# Designing a nanobody against an AsnC family regulator

A site that combines helix and strand poses a mixed chemical problem: a binder must accommodate charged side chains, aromatic rings and exposed backbone, and compensate for the water it displaces. The site here lay on a bacterial AsnC family transcriptional regulator, and the sequence used may represent just one domain.

Target sequence: MATAMVLVTADPGKDRKVAQELKKIKGIEGVCLVSGLYDVVATVRGGSAEDILGTVYDKIRALPGVRGSHTMFCLEV

Starting nanobody: QVQLQESGGGLVQAGGSLRLSCAASGSISSDKIMGWYRQAPGKQREFVAISSSGSILYAGSVKGRFTISRDNAKNTVYLQMNSLEPEDTAVYYCNVDYNHLYYWGQGTQVTVSA

Predicted starting complex, target first:
């Protein structure tokens, strides 16, 4: 089981819509609107890093209102 | 600042082939991720293929029929589409992930007739 934090930049005025749509995606467990450089943070889980990247490429990148993302894989401590 | 220009779309009969090209302009450094998405009428944009350094992923629906490749010297990504089916009809968009922002081309139409 792998975990990543995916930091998302949304189009102006789309951060709430993007957050709501992200919550519907299988493998996404937590979604927060955030302040600062990014607009939304999602916790993404999968069987492997490749599974998580597949979710990013297939479900997050193509989502209307998403302008970019930064994937940070987690090491459990 | 990053501009993408797609080419190679057109009309083709089922079973045929097309090769799409996408050239990126501007200064794009070492960790760029380039790929292809498509959007059929009335549907959401969907993933087709992504190439990063040393790694390639395909959507299940195109695996074995489509091949992504790239020429890093020309900042160009290609999509070889073989065994085309009417269901492949869509506008195909080039995508680049540069500094964690997505850049999209204007799209090239691919139409596959029965």
């Amino acid at each position: 089981m792998a975990t990543a934090m995916v930091l998302v930049t949304a189009d102006p005025g789309k951060d709430r819509k993007v957050a709501q749509e992200l919550k519907k995606i299988k493998g996404i467990e937590g979604v927060c609107l955030v302040s600062g450089l990014y607009d939304v943070v999602a916790t993404v889980r999968g069987g492997s890093a490749e599974d998580i990247l597949g979710t990013v490429y297939d479900k997050i990148r193509a989502l209307p209102g998403v302008r970019g993302s930064h994937t940070m894989f987690c090491l459990e401590v | 600042q990053v501009q993408l220009q797609e080419s190679g779309g057109g009309l083709v009969q089922a079973g045929g082939s097309l090769r799409l090209s996408c050239a990126a302009s501007g200064s794009i450094s070492s960790d760029k991720i380039m790929g292809w998405y498509r959007q059929a009428p009335g549907k959401q944009r969907e993933f087709v293929a992504i190439s990063s350094s040393g790694s390639i992923l395909y959507a299940g629906s195109v695996k074995g029929r489509f091949t992504i490749s790239r020429d890093n010297a020309k900042n160009t990504v290609y999509l070889q589409m073989n065994s085309l089916e009417p269901e492949d009809t869509a506008v195909y968009y080039c995508n680049v992930d540069y500094n964690h922002l997505y850049y999209w081309g204007q799209g090239t139409q691919v139409t596959v007739s029965a």

All structures and binding outcomes described here were computed, and none was measured. Residues are numbered sequentially along each chain rather than by an antibody scheme, and all edits were to the binder.

In the starting model, the binder's framework residue Y37 hydrogen-bonded to the backbone of target Y57, while binder F47, I50 and L57 rested against that tyrosine. From CDR3, N95 hydrogen-bonded to target R61 and D97 formed a salt bridge with it. Further along that loop, H100 and Y102 paired backbone to backbone with target S69 and R67, respectively. This design was the current lead at the outset.

Variant 1. S52L with I56T came out far behind the start in the prediction. Neither CDR2 residue had made steady contact with the target, and the variant could not be placed reliably, so the contacts did not explain the loss.

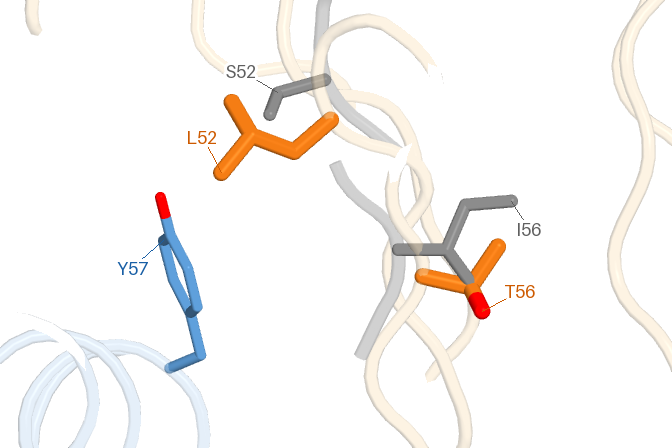
S52L and I56T near target Y57, with old side chains in gray, new ones in orange and target residues in blue. Dashes in these pictures mark polar contacts in a single prediction; the description keeps to bonds found in a majority of the models.

Variant 2. With I50L and Y102W, predicted affinity was much lower. I50, in CDR2, had touched target Y57, while binder Y102 had lain against target R61, V66, R67 and G68 and hydrogen-bonded to target S69. No dependable complex emerged. The larger indole or the shifted branch of leucine may have fitted poorly.

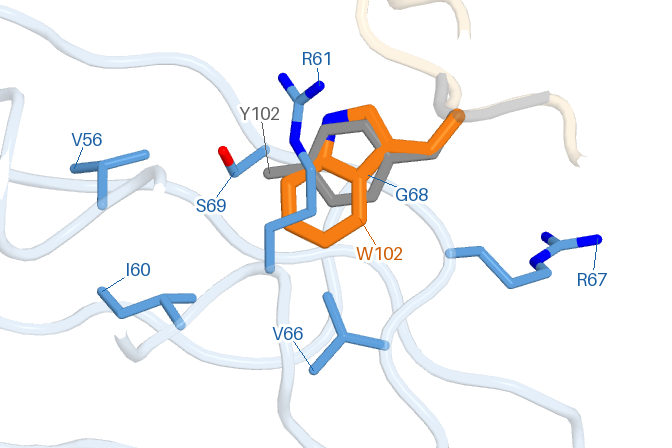
Y102W among target R61, V66, R67, G68 and S69.

Variant 3. I50V and Y102Q were computed to be strongly unfavorable. Valine offered less surface to target Y57, and glutamine replaced the ring beside the target strand with a flexible amide. Either could have mattered, but the binding geometry was too uncertain to tell.

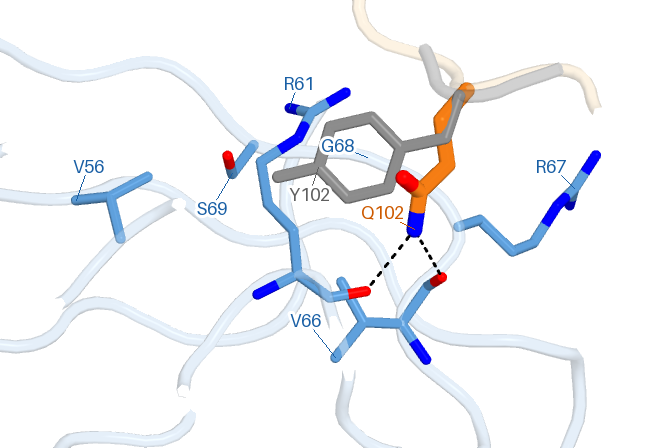
Y102Q beside target R61 and V66 through S69.

Variant 4. Together, N95L and D97E were expected to reduce affinity sharply. Both original CDR3 residues had been polar partners of target R61. Leucine's side chain cannot hydrogen-bond, and glutamate carries its charge one carbon further out. The arrangement around the arginine may have been upset, though no reliable model showed how.

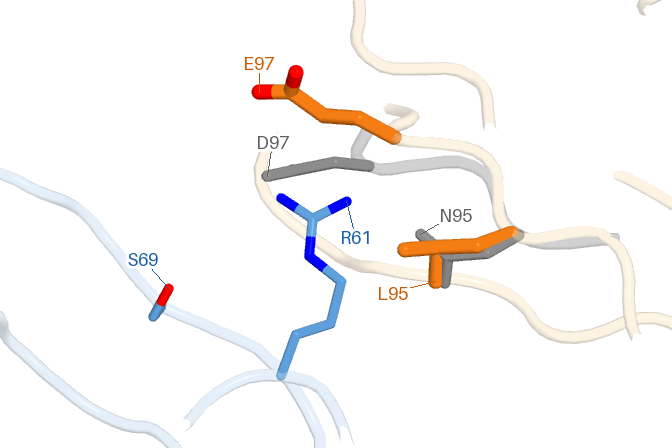
N95L and D97E, overlaid on the earlier design's pose, with target R61 and S69.

Variant 5. L57R with Y102N was far inferior by the score. Binder L57, in CDR2, had leaned on target E50 and Y57. The edits put a positive charge there and a short amide in place of the CDR3 ring. With no trustworthy placement, their effects could not be separated.

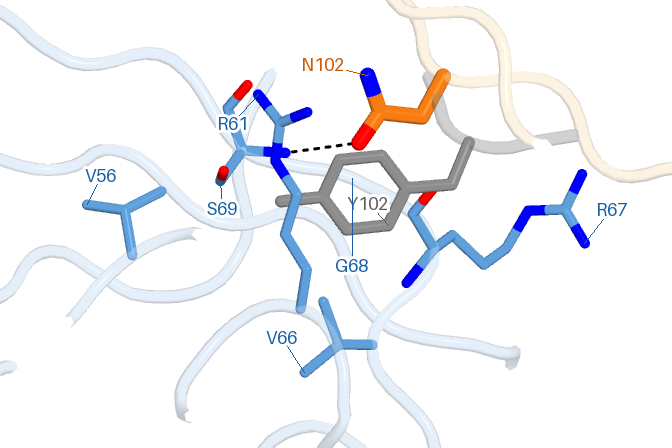
Y102N with target R61, V66, R67 and S69.

Variant 6. Predicted affinity fell steeply with D97G and Y102N. Glycine removed the carboxylate that had paired with target R61 and may have loosened CDR3, while asparagine again replaced the ring next to the target strand. The model settled on no convincing binding mode.

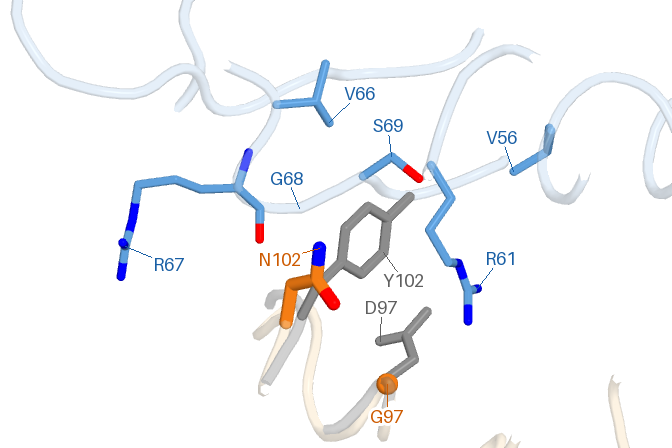
D97G and Y102N, superimposed on the earlier design's pose, near target R61, R67 and S69.

Variant 7. The pair I33F and D97V was computed to be highly unfavorable. I33, in CDR1, had only grazed target Y57 and R61. Valine could not maintain the salt bridge to that arginine, a plausible cost, but the complex was uncertain and the bulkier phenylalanine may also have contributed.

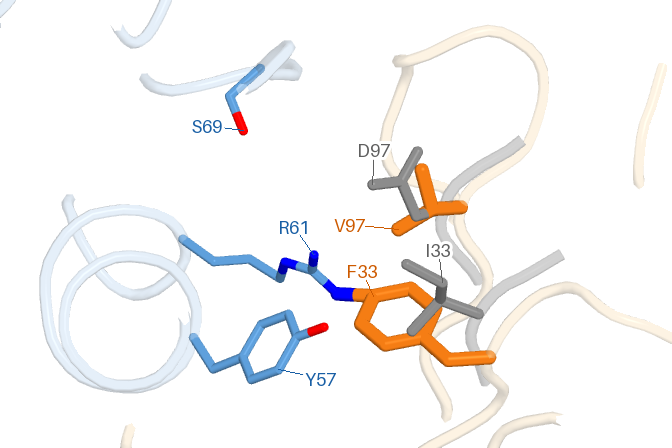
I33F and D97V with target Y57, R61 and S69.

Variant 8. I33F with L101Y trailed far behind in the prediction, leaving the start as the current lead. L101, in CDR3, had contacted target T9 and R67. Both edits replaced aliphatic side chains with larger rings, so crowding was possible, although no reliable structure confirmed it.

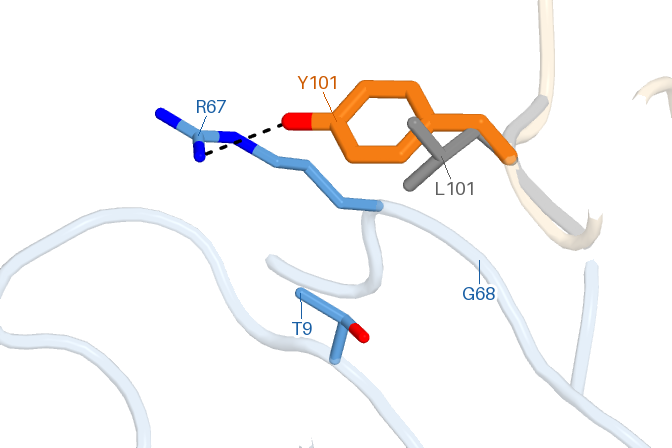
L101Y beside target T9, R67 and G68.

Variant 9. I28V and L57R were expected to enhance affinity, and both were carried into the current lead. Binder position 28, in CDR1, made no steady target contact before or after. Binder R57 gave up leucine's contacts with target E50 and Y57, lying instead against target G54 and forming a salt bridge with target D58. Elsewhere, binder L101 lost touch with target T9. The new charge pair was the likeliest source of the gain, though the edits were not tested separately. Arginine was evidently acceptable here, which cast suspicion on Y102N in variant 5.

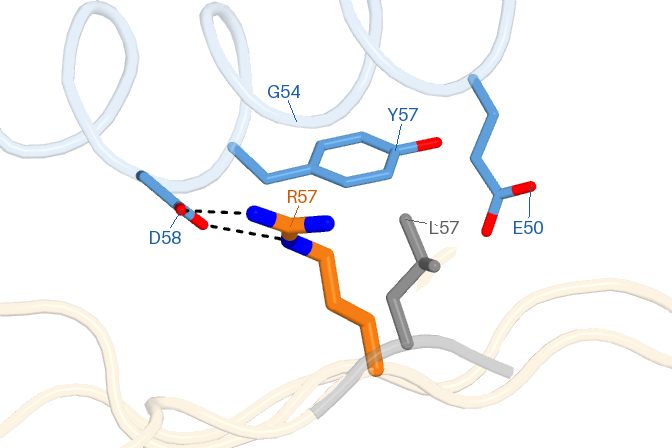
L57R with target E50, G54, Y57 and D58.

Variant 10. Adding S52L and S53V gave lower predicted affinity than the current lead. Neither CDR2 serine had steadily engaged the target. Binder L52 now reached target Y57 and binder V53 stayed out of contact, while binder D97 lost its packing against target R61. The added hydrophobic contact apparently did not repay the disturbance elsewhere.

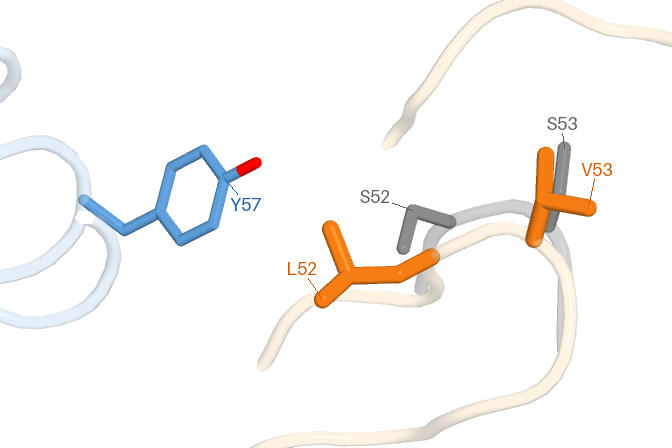
S52L and S53V near target Y57.

Variant 11. N95W with Y102S came out far ahead in the prediction, and this variant became the current lead. Binder W95 traded a hydrogen bond to target R61 for packing against both target Y57 and R61; a broad indole suits both an aromatic ring and arginine's flat, charged group. Binder S102 lost tyrosine's extensive packing and its bond to target S69, but kept the backbone pairing with target R67 and hydrogen-bonded to target R61. That arginine also gained a bond from the backbone of binder H100, and retained its salt bridge with binder D97 despite losing their packing contact. The edits may have been complementary, with serine making room and taking over the polar role that position 95 gave up.

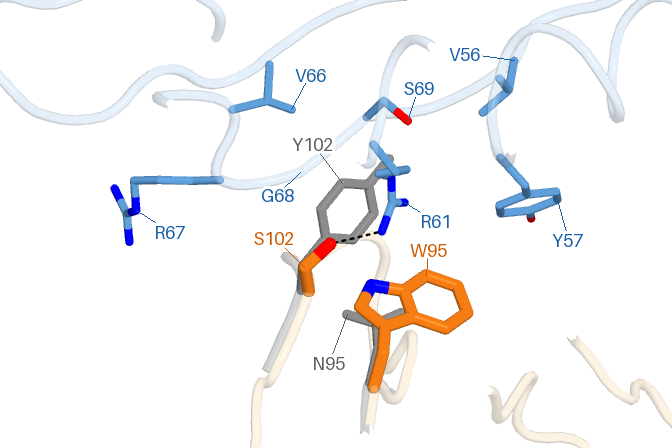
N95W and Y102S among target Y57, R61, R67 and S69.

Variant 12. I50L and H100Y were markedly inferior to the current lead by the score. Binder L50 still met target Y57, and binder Y100 still lay against target H70, but the backbone hydrogen bonds from position 100 to target R61 and S69 disappeared. Binder I33 also lost contact with target Y57, while framework Q44 gained one with target P64. This suggested a shift in seating that cost CDR3 part of its backbone attachment.

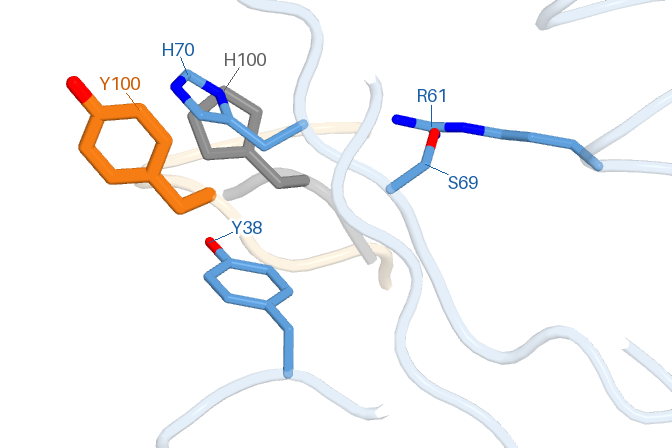
H100Y with target Y38, R61, S69 and H70.

Variant 13. A large reduction in affinity was expected from D97W and H100G. The edits removed the negative charge facing target R61 and the ring resting on target H70. Glycine can still form backbone bonds, but its flexibility may have made them harder to hold. The new contacts could not be assigned with confidence.

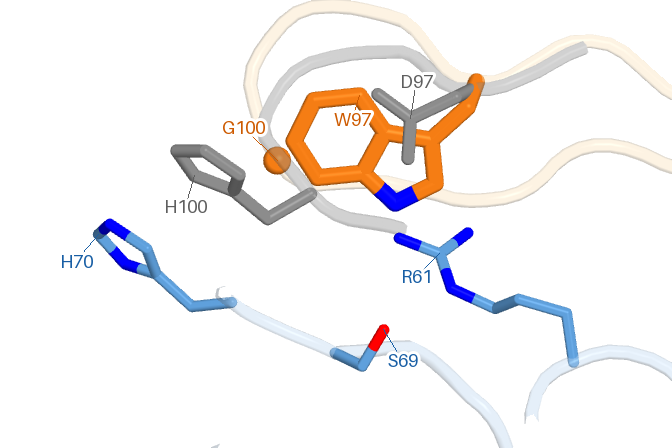
D97W and H100G, placed on the earlier design's pose, with target R61, S69 and H70.

Variant 14. D31S with the reversion W95N had much lower predicted affinity. Binder position 31, in CDR1, had no steady target contact in either form. Binder N95 recovered its hydrogen bond to target R61 but lost tryptophan's packing. The backbone bonds from binder H100 and S102 also vanished, while framework Q44 reached target P64 and framework R45 bonded to the backbones of target R61 and V66. Although D31S could not be excluded as a cause, W95 appeared to help keep CDR3 aligned with the target strand.

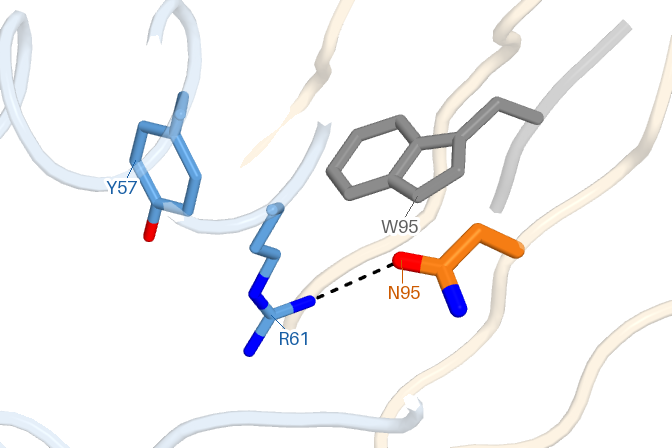
W95N beside target Y57 and R61.

Variant 15. R57K and D97Y were computed to be very unfavorable. Both original residues had formed salt bridges, with target D58 and R61, respectively. Lysine kept the positive charge without arginine's forked geometry, whereas tyrosine gave up the negative charge entirely. Both bridges may have suffered, but the variant had no dependable placement.

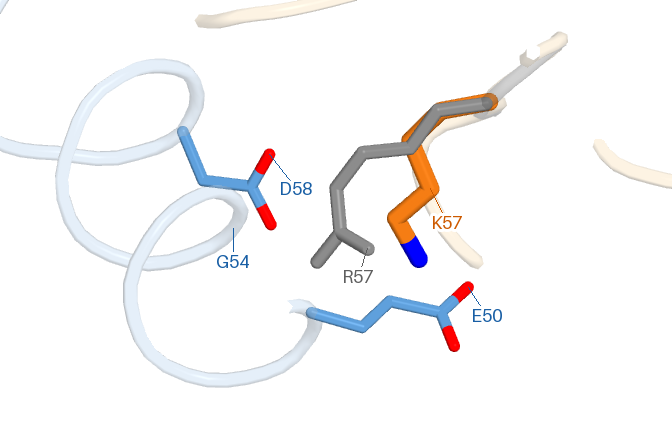
R57K, overlaid on the earlier design's pose, with target E50, G54 and D58.

Variant 16. L101I with S102A finished far behind the current lead in the prediction. Isoleucine reshaped the side chain touching target R67, and alanine lacked the hydroxyl that had bonded to target R61. No convincing complex resulted, hinting that small size alone might not suffice at binder position 102, or that branching mattered at 101.

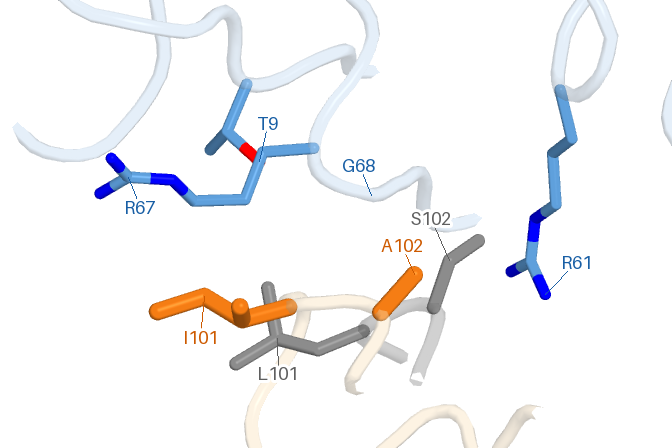
L101I and S102A near target T9, R61, R67 and G68.

Variant 17. Predicted affinity was far lower with I50V and D97Q. Valine trimmed the side chain facing target Y57, and glutamine could offer target R61 hydrogen bonds but no opposite charge. The binding mode was unresolved, though the result matched those of earlier variants lacking this aspartate.

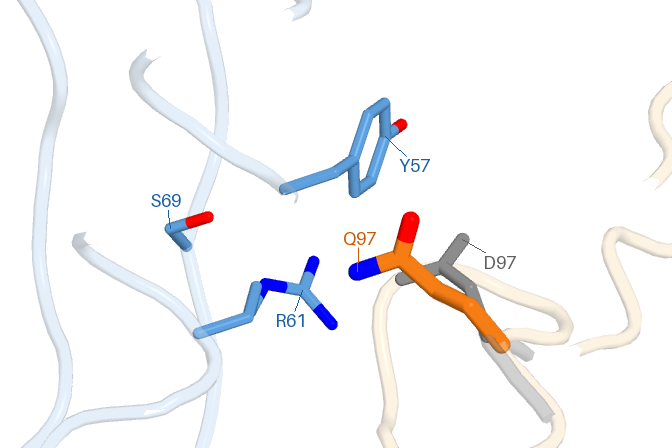
D97Q, superimposed on the earlier design's pose, with target Y57, R61 and S69.

Variant 18. R57Q and L101W were expected to reduce affinity greatly. Neutral glutamine could not preserve the salt bridge to target D58, and tryptophan may have been too large beside target R67. Without a reliable complex, neither edit could be singled out.

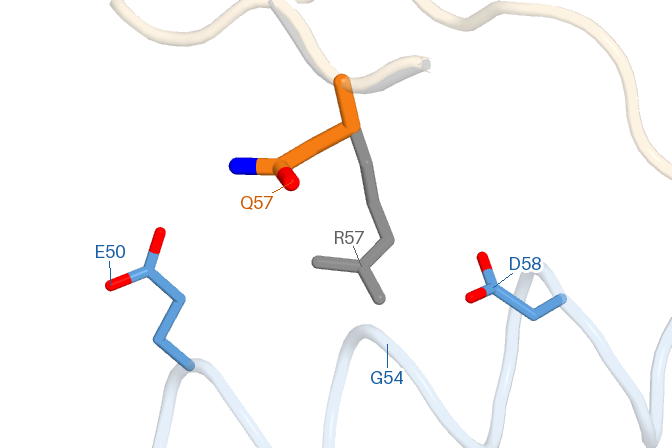
R57Q, laid over the earlier design's pose, with target E50, G54 and D58.

The best design overall was variant 11, which carried I28V, L57R, N95W and Y102S. Its predicted affinity was far higher than that of the start, and its interface was modelled with confidence.

Final nanobody: QVQLQESGGGLVQAGGSLRLSCAASGSVSSDKIMGWYRQAPGKQREFVAISSSGSIRYAGSVKGRFTISRDNAKNTVYLQMNSLEPEDTAVYYCWVDYNHLSYWGQGTQVTVSA

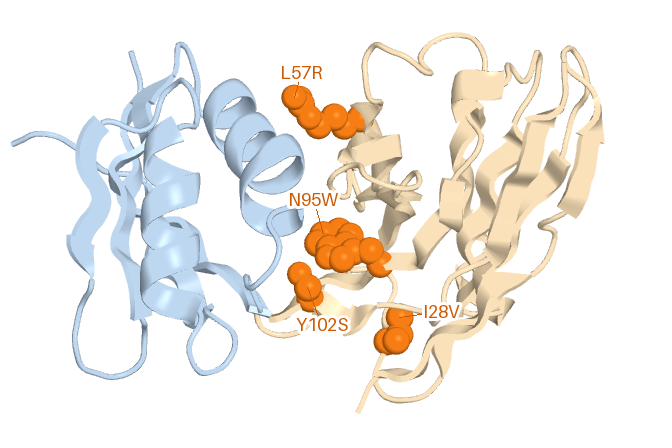
The whole final complex, with the target in pale blue, the binder in pale orange and side chains that differ from the start as orange spheres.

The predictions favored a binder that surrounded target R61 with complementary chemistry: a broad aromatic at binder position 95, aspartate at 97 and, alongside that aromatic, a small hydroxyl side chain at 102. They also favored backbone pairing with the target strand through binder H100 and S102, with leucine between them. On the helix, the preferred design covered target Y57 with binder I33, I50 and W95, and met target D58 with an arginine at binder position 57. Framework Y37 and F47 contributed contacts but were never varied.

The predictions argued most consistently against replacing binder D97, even with glutamate. They also disfavored variants that reshaped binder I50 or L101, enlarged I33, or gave up R57, W95, H100 or S102. Because every edit came with a partner, these were preferences for combinations. Within that limit, extra hydrophobic bulk was favored only where the salt bridges and backbone pairing survived with it.